# Designing a minibinder for a Rieske domain-containing protein

The target, a Rieske domain-containing protein from Tetrapoda: MDLDGSEQDPEVQEHSPVYVGREEDIKKSERMTAVVHDREVVIFYHKEEYHAMDIRCYHSGGPLHLGEIEDFDGRPCIVCPWHKYKITLATGEGLYQSINPRDPSAKPKWCSKGVKQRIHKVTVDNGSIYVTLSNEPFKCDSDFYATGDFKVIRSPFR

The starting binder: GLSIEERAKEALEFAKENKEEENKELFNLIIKKFGEKEFEKILKLLEKRIEKAIKEKVKDSEDYELEMEIIIYQYFDDFFYSVKELLENQ

All structures and binding effects here are computed estimates, untested by experiment.

## D77→W/D78→Y

On the binder's helix 4, D77 lies against target Y85 and forms a salt bridge with target K113, while D78 hydrogen-bonds to the backbone of target Q97. Is D77→W/D78→Y predicted to be a poorer binder than the starting design?

Yes, far poorer, and it has no reliable modelled placement on the target. Two bulky aromatics probably cannot fit where the short acids made polar contacts, though we cannot separate their effects.

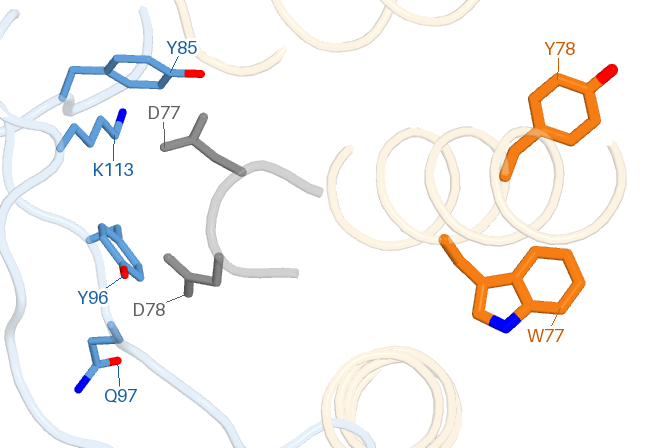
D77→W/D78→Y laid onto the starting pose near target Y85, Y96, Q97 and K113, with old side chains gray, new ones orange and target residues blue. Only one of the repeated predictions is pictured each time, with dashes for its possible hydrogen bonds; only those that persist from model to model count as bonds in the text.

## K19→R/F34→D/V83→A

Binder K19 grazes target Y85, F34 on helix 2 rests against target R102, and V83 on helix 4 meets target P101. Consider K19→R/F34→D/V83→A. Does it raise, lower or preserve predicted binding?

It roughly preserves it, so we keep the starting design. D34 forms a salt bridge with target R102, while R19 and A83 make no lasting contact. The new charge pair may simply offset the lost packing.

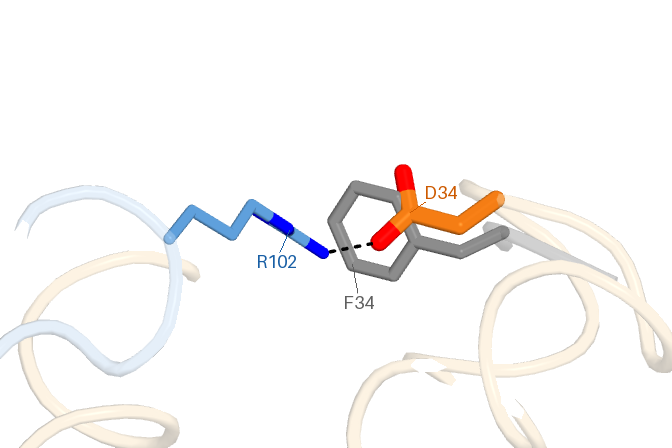
F34→D beside target R102.

## E88→K

Binder E88, near the end of helix 4, has no stable contact with the target. Does E88→K strengthen the predicted hold?

Yes, and this becomes the best design so far. K88 makes no stable contact either, but the binder shifts: its R49 reaches target S105 and its Y75 hydrogen-bonds to target Q97, while contacts with target P156 and R102 and one hydrogen bond to target H83 disappear. The charge reversal seems to act indirectly, in a way the contacts do not explain.

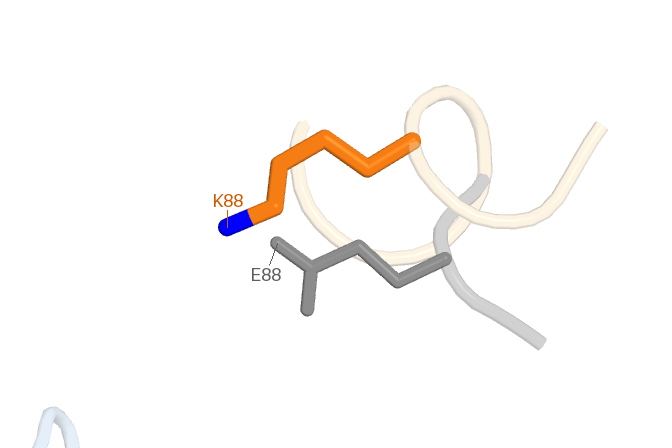
E88→K, with no target residue close enough to draw.

## S82→A/V83→A

Binder S82 hydrogen-bonds to the backbone of target Q97 and I99, and V83 now only brushes target P101. What is your verdict on S82→A/V83→A: tighter, looser or the same predicted binding?

About the same, and neither swap is kept. A82 nestles against target Y96, S98 and I99, and A83 just reaches I99. Close packing by a small side chain may make up for the serine's hydrogen bonds.

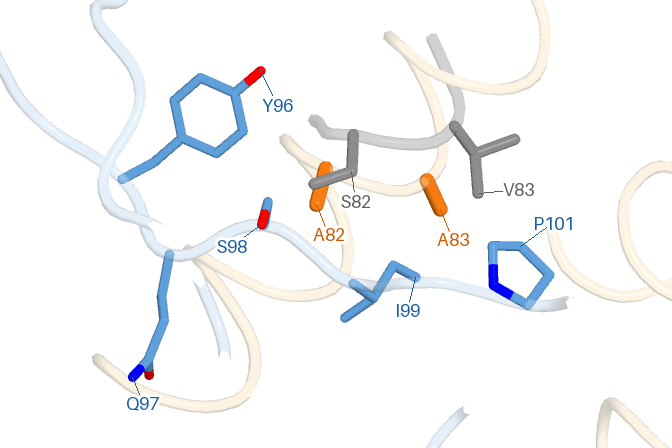
S82→A/V83→A near target Y96, Q97, S98, I99 and P101.

## K41→Y/L86→W

Binder K41 on helix 3 makes no persistent target contact, and L86 on helix 4 leans on target P101. Should we expect K41→Y/L86→W to bind more poorly than the best design so far?

No, it is predicted to bind better, and both swaps carry forward. W86 keeps the P101 contact, Y41 has no firm partner, and binder F34 gains contacts with target P101 and R102. Broad aromatic faces suit proline rings, so tryptophan may cover this loop better, although either swap could be responsible.

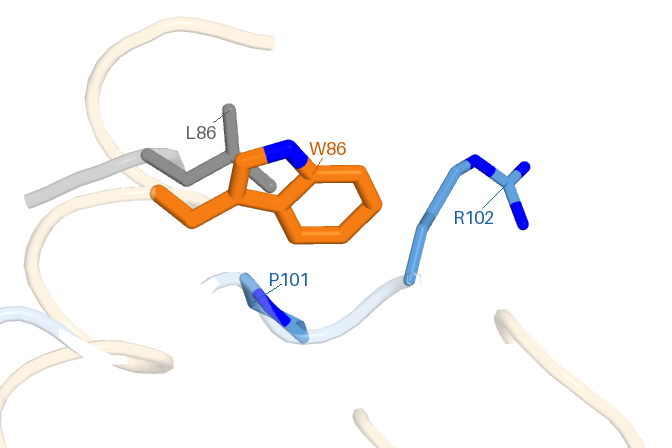
L86→W beside target P101 and R102.

## E38→W/Y73→N

Binder E38 on helix 3 has no regular partner on the target, while Y73 on helix 4 sits against target H83. Consider E38→W/Y73→N. Does predicted binding rise, fall or hold?

It rises, and we keep both. W38 lies against target P101 and hydrogen-bonds to its backbone. N73 loses touch with the target, as does binder F34. Tryptophan offers both a flat face and an NH donor, which plausibly outweighs those losses, but it is never tested alone.

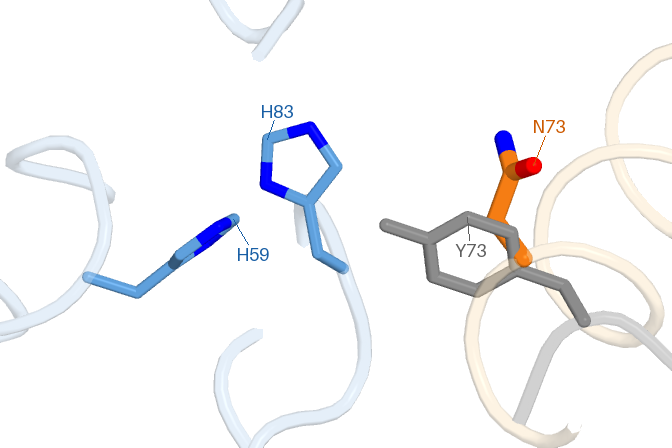
Y73→N near target H59 and H83.

## L66→Y

Binder L66 on helix 4 does not consistently touch the target. Does L66→Y strengthen the modelled grip?

No, predicted binding stays roughly where it was, and leucine remains. Y66 does reach target F157, but this aromatic contact at the edge of the site apparently adds little.

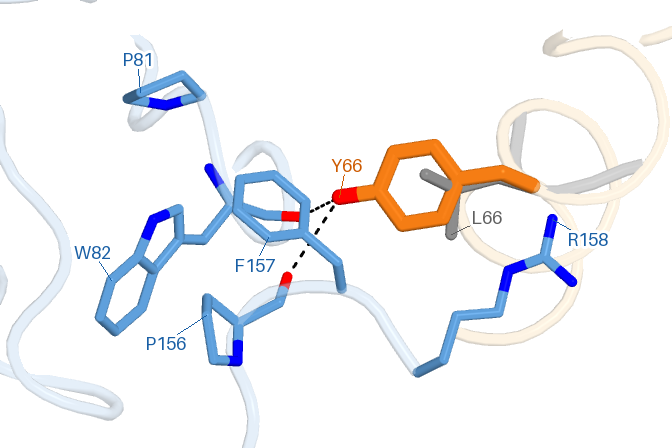
L66→Y near target P81, W82, P156, F157 and R158.

## R49→V/Q74→R/W86→V

Binder R49 on helix 3 hydrogen-bonds to the backbone of target P104 and A106 and lies along P108. Binder Q74 skims target H83, K84 and K86, and W86 covers target P101. With R49→V/Q74→R/W86→V, is predicted binding tighter, looser or the same?

Much looser, so the swaps are dropped. V49 touches target S105, R74 meets target Y85, and V86 still reaches P101, while binder W38 loses its hydrogen bond. Valine cannot replace arginine's bonds to the loop, a likely cost, though the other swaps may share the blame.

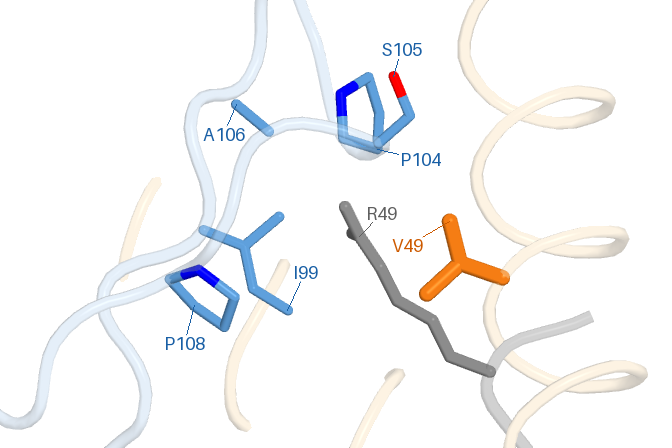
R49→V near target I99, P104, S105, A106 and P108.

## F14→I/Q74→N/V83→M

Binder F14 on helix 1 and V83 now lack stable target contacts, and Q74 only skims target H83, K84 and K86. Is F14→I/Q74→N/V83→M a poorer predicted binder than the best design so far?

No, it is a better one, and all three swaps carry forward. N74 hydrogen-bonds to target K86 and the backbone of H83, and rests against K84. M83 reaches target P101, I14 stays off the interface, and binder K57 gains a salt bridge with target E70. The shorter amide may align better while the longer methionine fills a gap, but the credit cannot be divided.

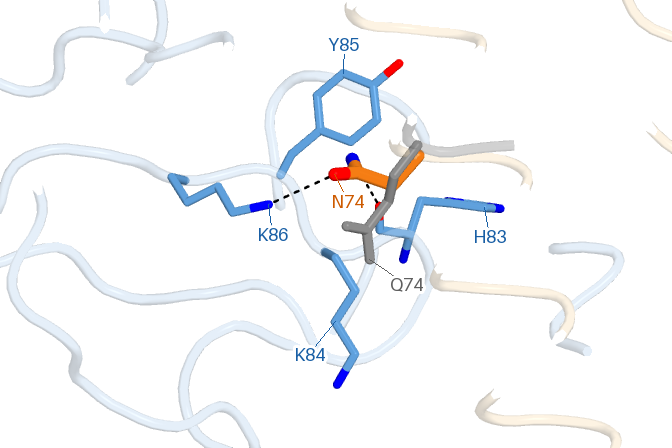
Q74→N beside target H83, K84, Y85 and K86.

## R49→A/D77→S/D78→E

Binder R49 holds the target's P104–P108 loop, D77 hydrogen-bonds to target Y85, and D78 fits against target Y96 and Q97, bonding to the Q97 backbone. Consider R49→A/D77→S/D78→E. Does it raise, lower or preserve computed binding?

It lowers it sharply, leaving no trustworthy bound arrangement, and is set aside. Alanine removes arginine's donors, serine shortens the reach at 77, and glutamate pushes the charge at 78 farther out. Any of these could disrupt the fit.

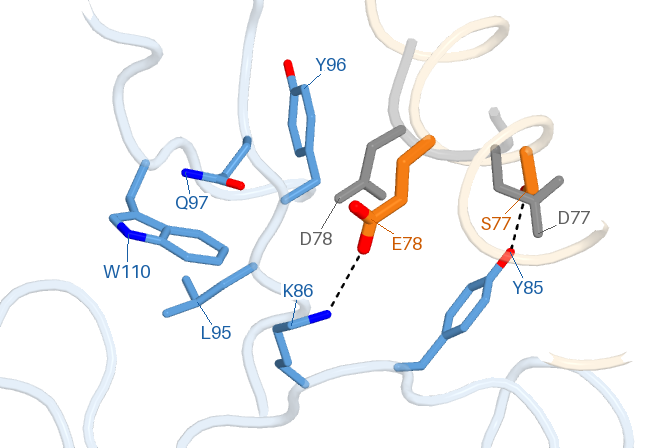
D77→S/D78→E near target Y85, K86, L95, Y96, Q97 and W110.

## E69→L/D78→P/Y81→H

On helix 4, binder E69 no longer holds a target contact, D78 bonds to the backbone of target Q97, and Y81 lies against target Y96 and K113. Does E69→L/D78→P/Y81→H strengthen the predicted hold?

No, binding is predicted to be far weaker, with no dependable docked position, and nothing is kept. Proline cannot make aspartate's hydrogen bond and may kink the helix, while histidine offers less surface than tyrosine. All three designs that replace D78 fare badly, though each carries other swaps.

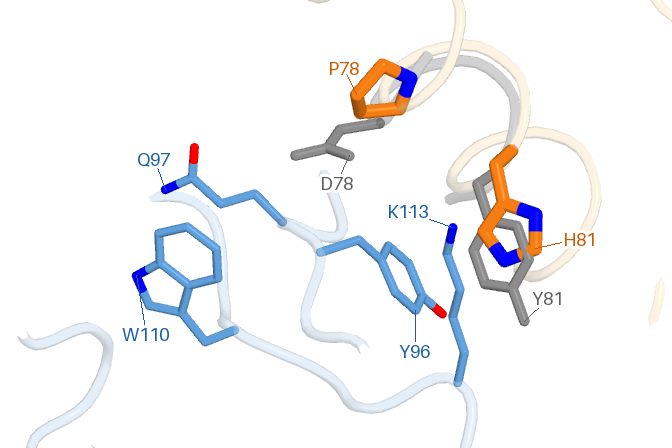
D78→P/Y81→H near target Y96, Q97, W110 and K113.

## R49→I

Here only binder R49 changes, the residue that bonds to the backbone of target P104 and A106 and touches P108. What is your verdict on R49→I: tighter, looser or unchanged in the prediction?

Far looser, so arginine stays. I49 finds no lasting contact, and binder Y41, L45 and K57 lose their contacts with target P104, S105 and E70, respectively. This single swap suggests that arginine's long reach and its donors to backbone carbonyls anchor much of helix 3.

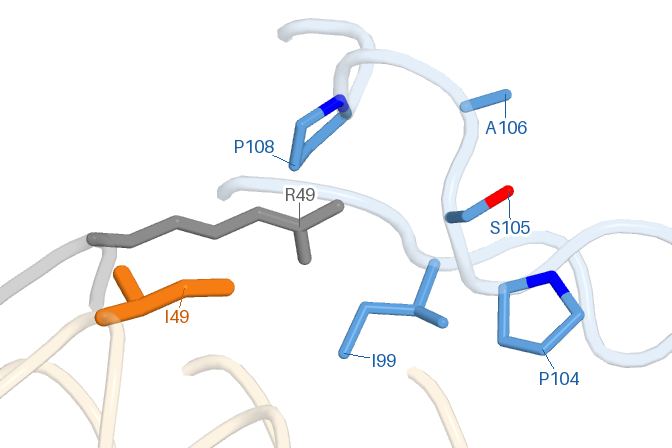
R49→I near target I99, P104, S105, A106 and P108.

## L66→Y in the updated binder

In the best design so far, binder L66 lightly brushes target F157. Is L66→Y expected to make a poorer binder in this setting?

No, an equivalent one by prediction, and leucine again remains. This time Y66 has no consistent target contact, while binder M83 picks up target I99. Position 66 seems to matter little whether or not it reaches F157.

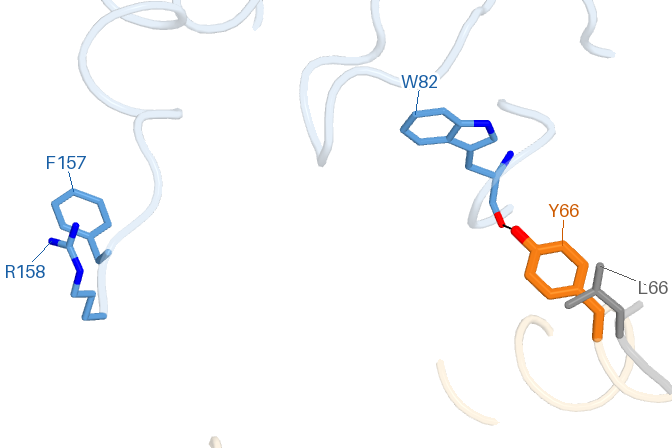
L66→Y near target W82, F157 and R158.

## K57→H/S82→T

Binder K57 on helix 3 pairs with target E70. Binder S82 tucks against target Y96 and S98 and bonds to the I99 backbone. Consider K57→H/S82→T. Does predicted binding go up, go down or stay level?

It goes down steeply, and both swaps are discarded. H57 loses the salt bridge, T82 bonds to the backbone of target Q97 instead, and binder F34, L45 and D78 each shed a contact. Since alanine was tolerated at 82, threonine's branch may crowd a tight spot, though the lost charge pair could also matter.

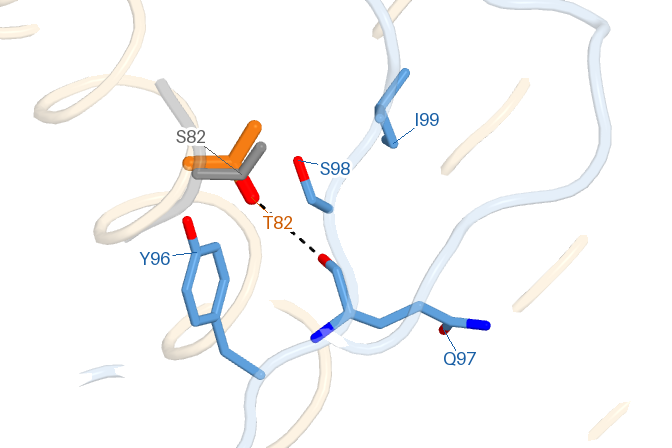
S82→T beside target Y96, Q97, S98 and I99.

## R49→Y/M83→K

Binder R49 clasps the backbone of the target's P104–P108 loop, and M83 rests on target P101. Does R49→Y/M83→K strengthen the modelled hold?

No, predicted binding gets much weaker, and we keep neither swap. Y49 lies against target I99 and P108 but makes no backbone hydrogen bonds, and K83 only grazes I99 and P101. Bulk apparently cannot stand in for arginine's bonds, and a charge at 83 may suit this nonpolar patch poorly.

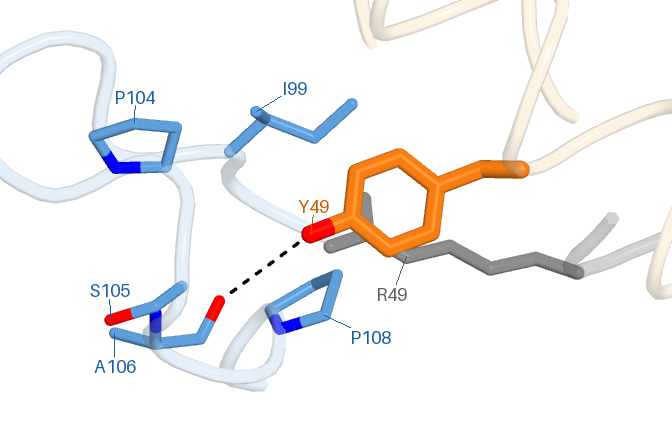
R49→Y near target I99, P104, S105, A106 and P108.

## K33→E/D77→E

Binder K33 on helix 2 has no settled target contact, while D77 touches and hydrogen-bonds to target Y85. Give a verdict on K33→E/D77→E: is predicted binding tighter, looser or the same?

About the same, so the swaps are not carried forward. E33 forms a salt bridge with target R102 and E77 keeps the bond to Y85, suggesting that either acid can serve at 77. Binder K57 loses its salt bridge with target E70, so gains and losses may cancel.

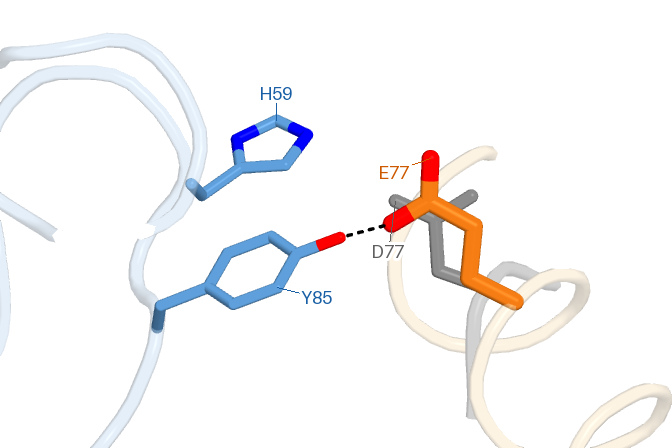
D77→E near target H59 and Y85.

## The best design overall

The best design carries F14→I/E38→W/K41→Y/Y73→N/Q74→N/V83→M/L86→W/E88→K. It is predicted to bind far better than the start, through a confidently modelled interface.

Its sequence: GLSIEERAKEALEIAKENKEEENKELFNLIIKKFGEKWFEYILKLLEKRIEKAIKEKVKDSEDYELEMEIIINNYFDDFFYSMKEWLKNQ

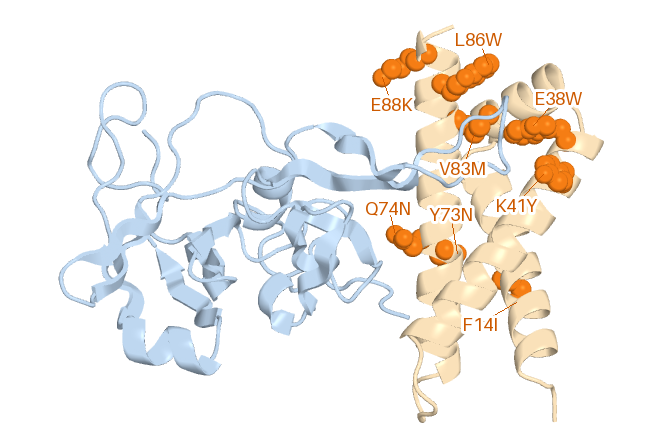
The whole final complex, with the target pale blue, the binder pale orange and side chains that differ from the start as orange spheres.

## What this target wants from a binder

The predictions favor a binder that covers the target's proline-rich P101–P108 loop and bonds to its backbone. The clearest requirement is arginine at binder position 49, donating hydrogen bonds to target P104 and A106. Every design replacing it, whether with valine, alanine, isoleucine or tyrosine, is predicted to bind far worse. Large aromatic or nonpolar side chains suit the rest of the loop: binder F34, W38, M83 and W86 surround target P101, while Y41, I42 and L45 meet P104.

Along helix 4, the models favor compact polar residues: N74 for target H83 and K86, an acid at 77 for target Y85, D78 for the backbone of target Q97, and serine or alanine at 82. Binder Y81 adds an aromatic face against target Y96 and K113. Judging from combined swaps, avoid aromatics at 77 and 78, other replacements of D78, threonine at 82 and lysine at 83.

Designs that add a salt bridge to target R102 or a tyrosine near target F157 show no net predicted gain. Lysine at binder position 88 is favored even though it makes no stable contact with the target.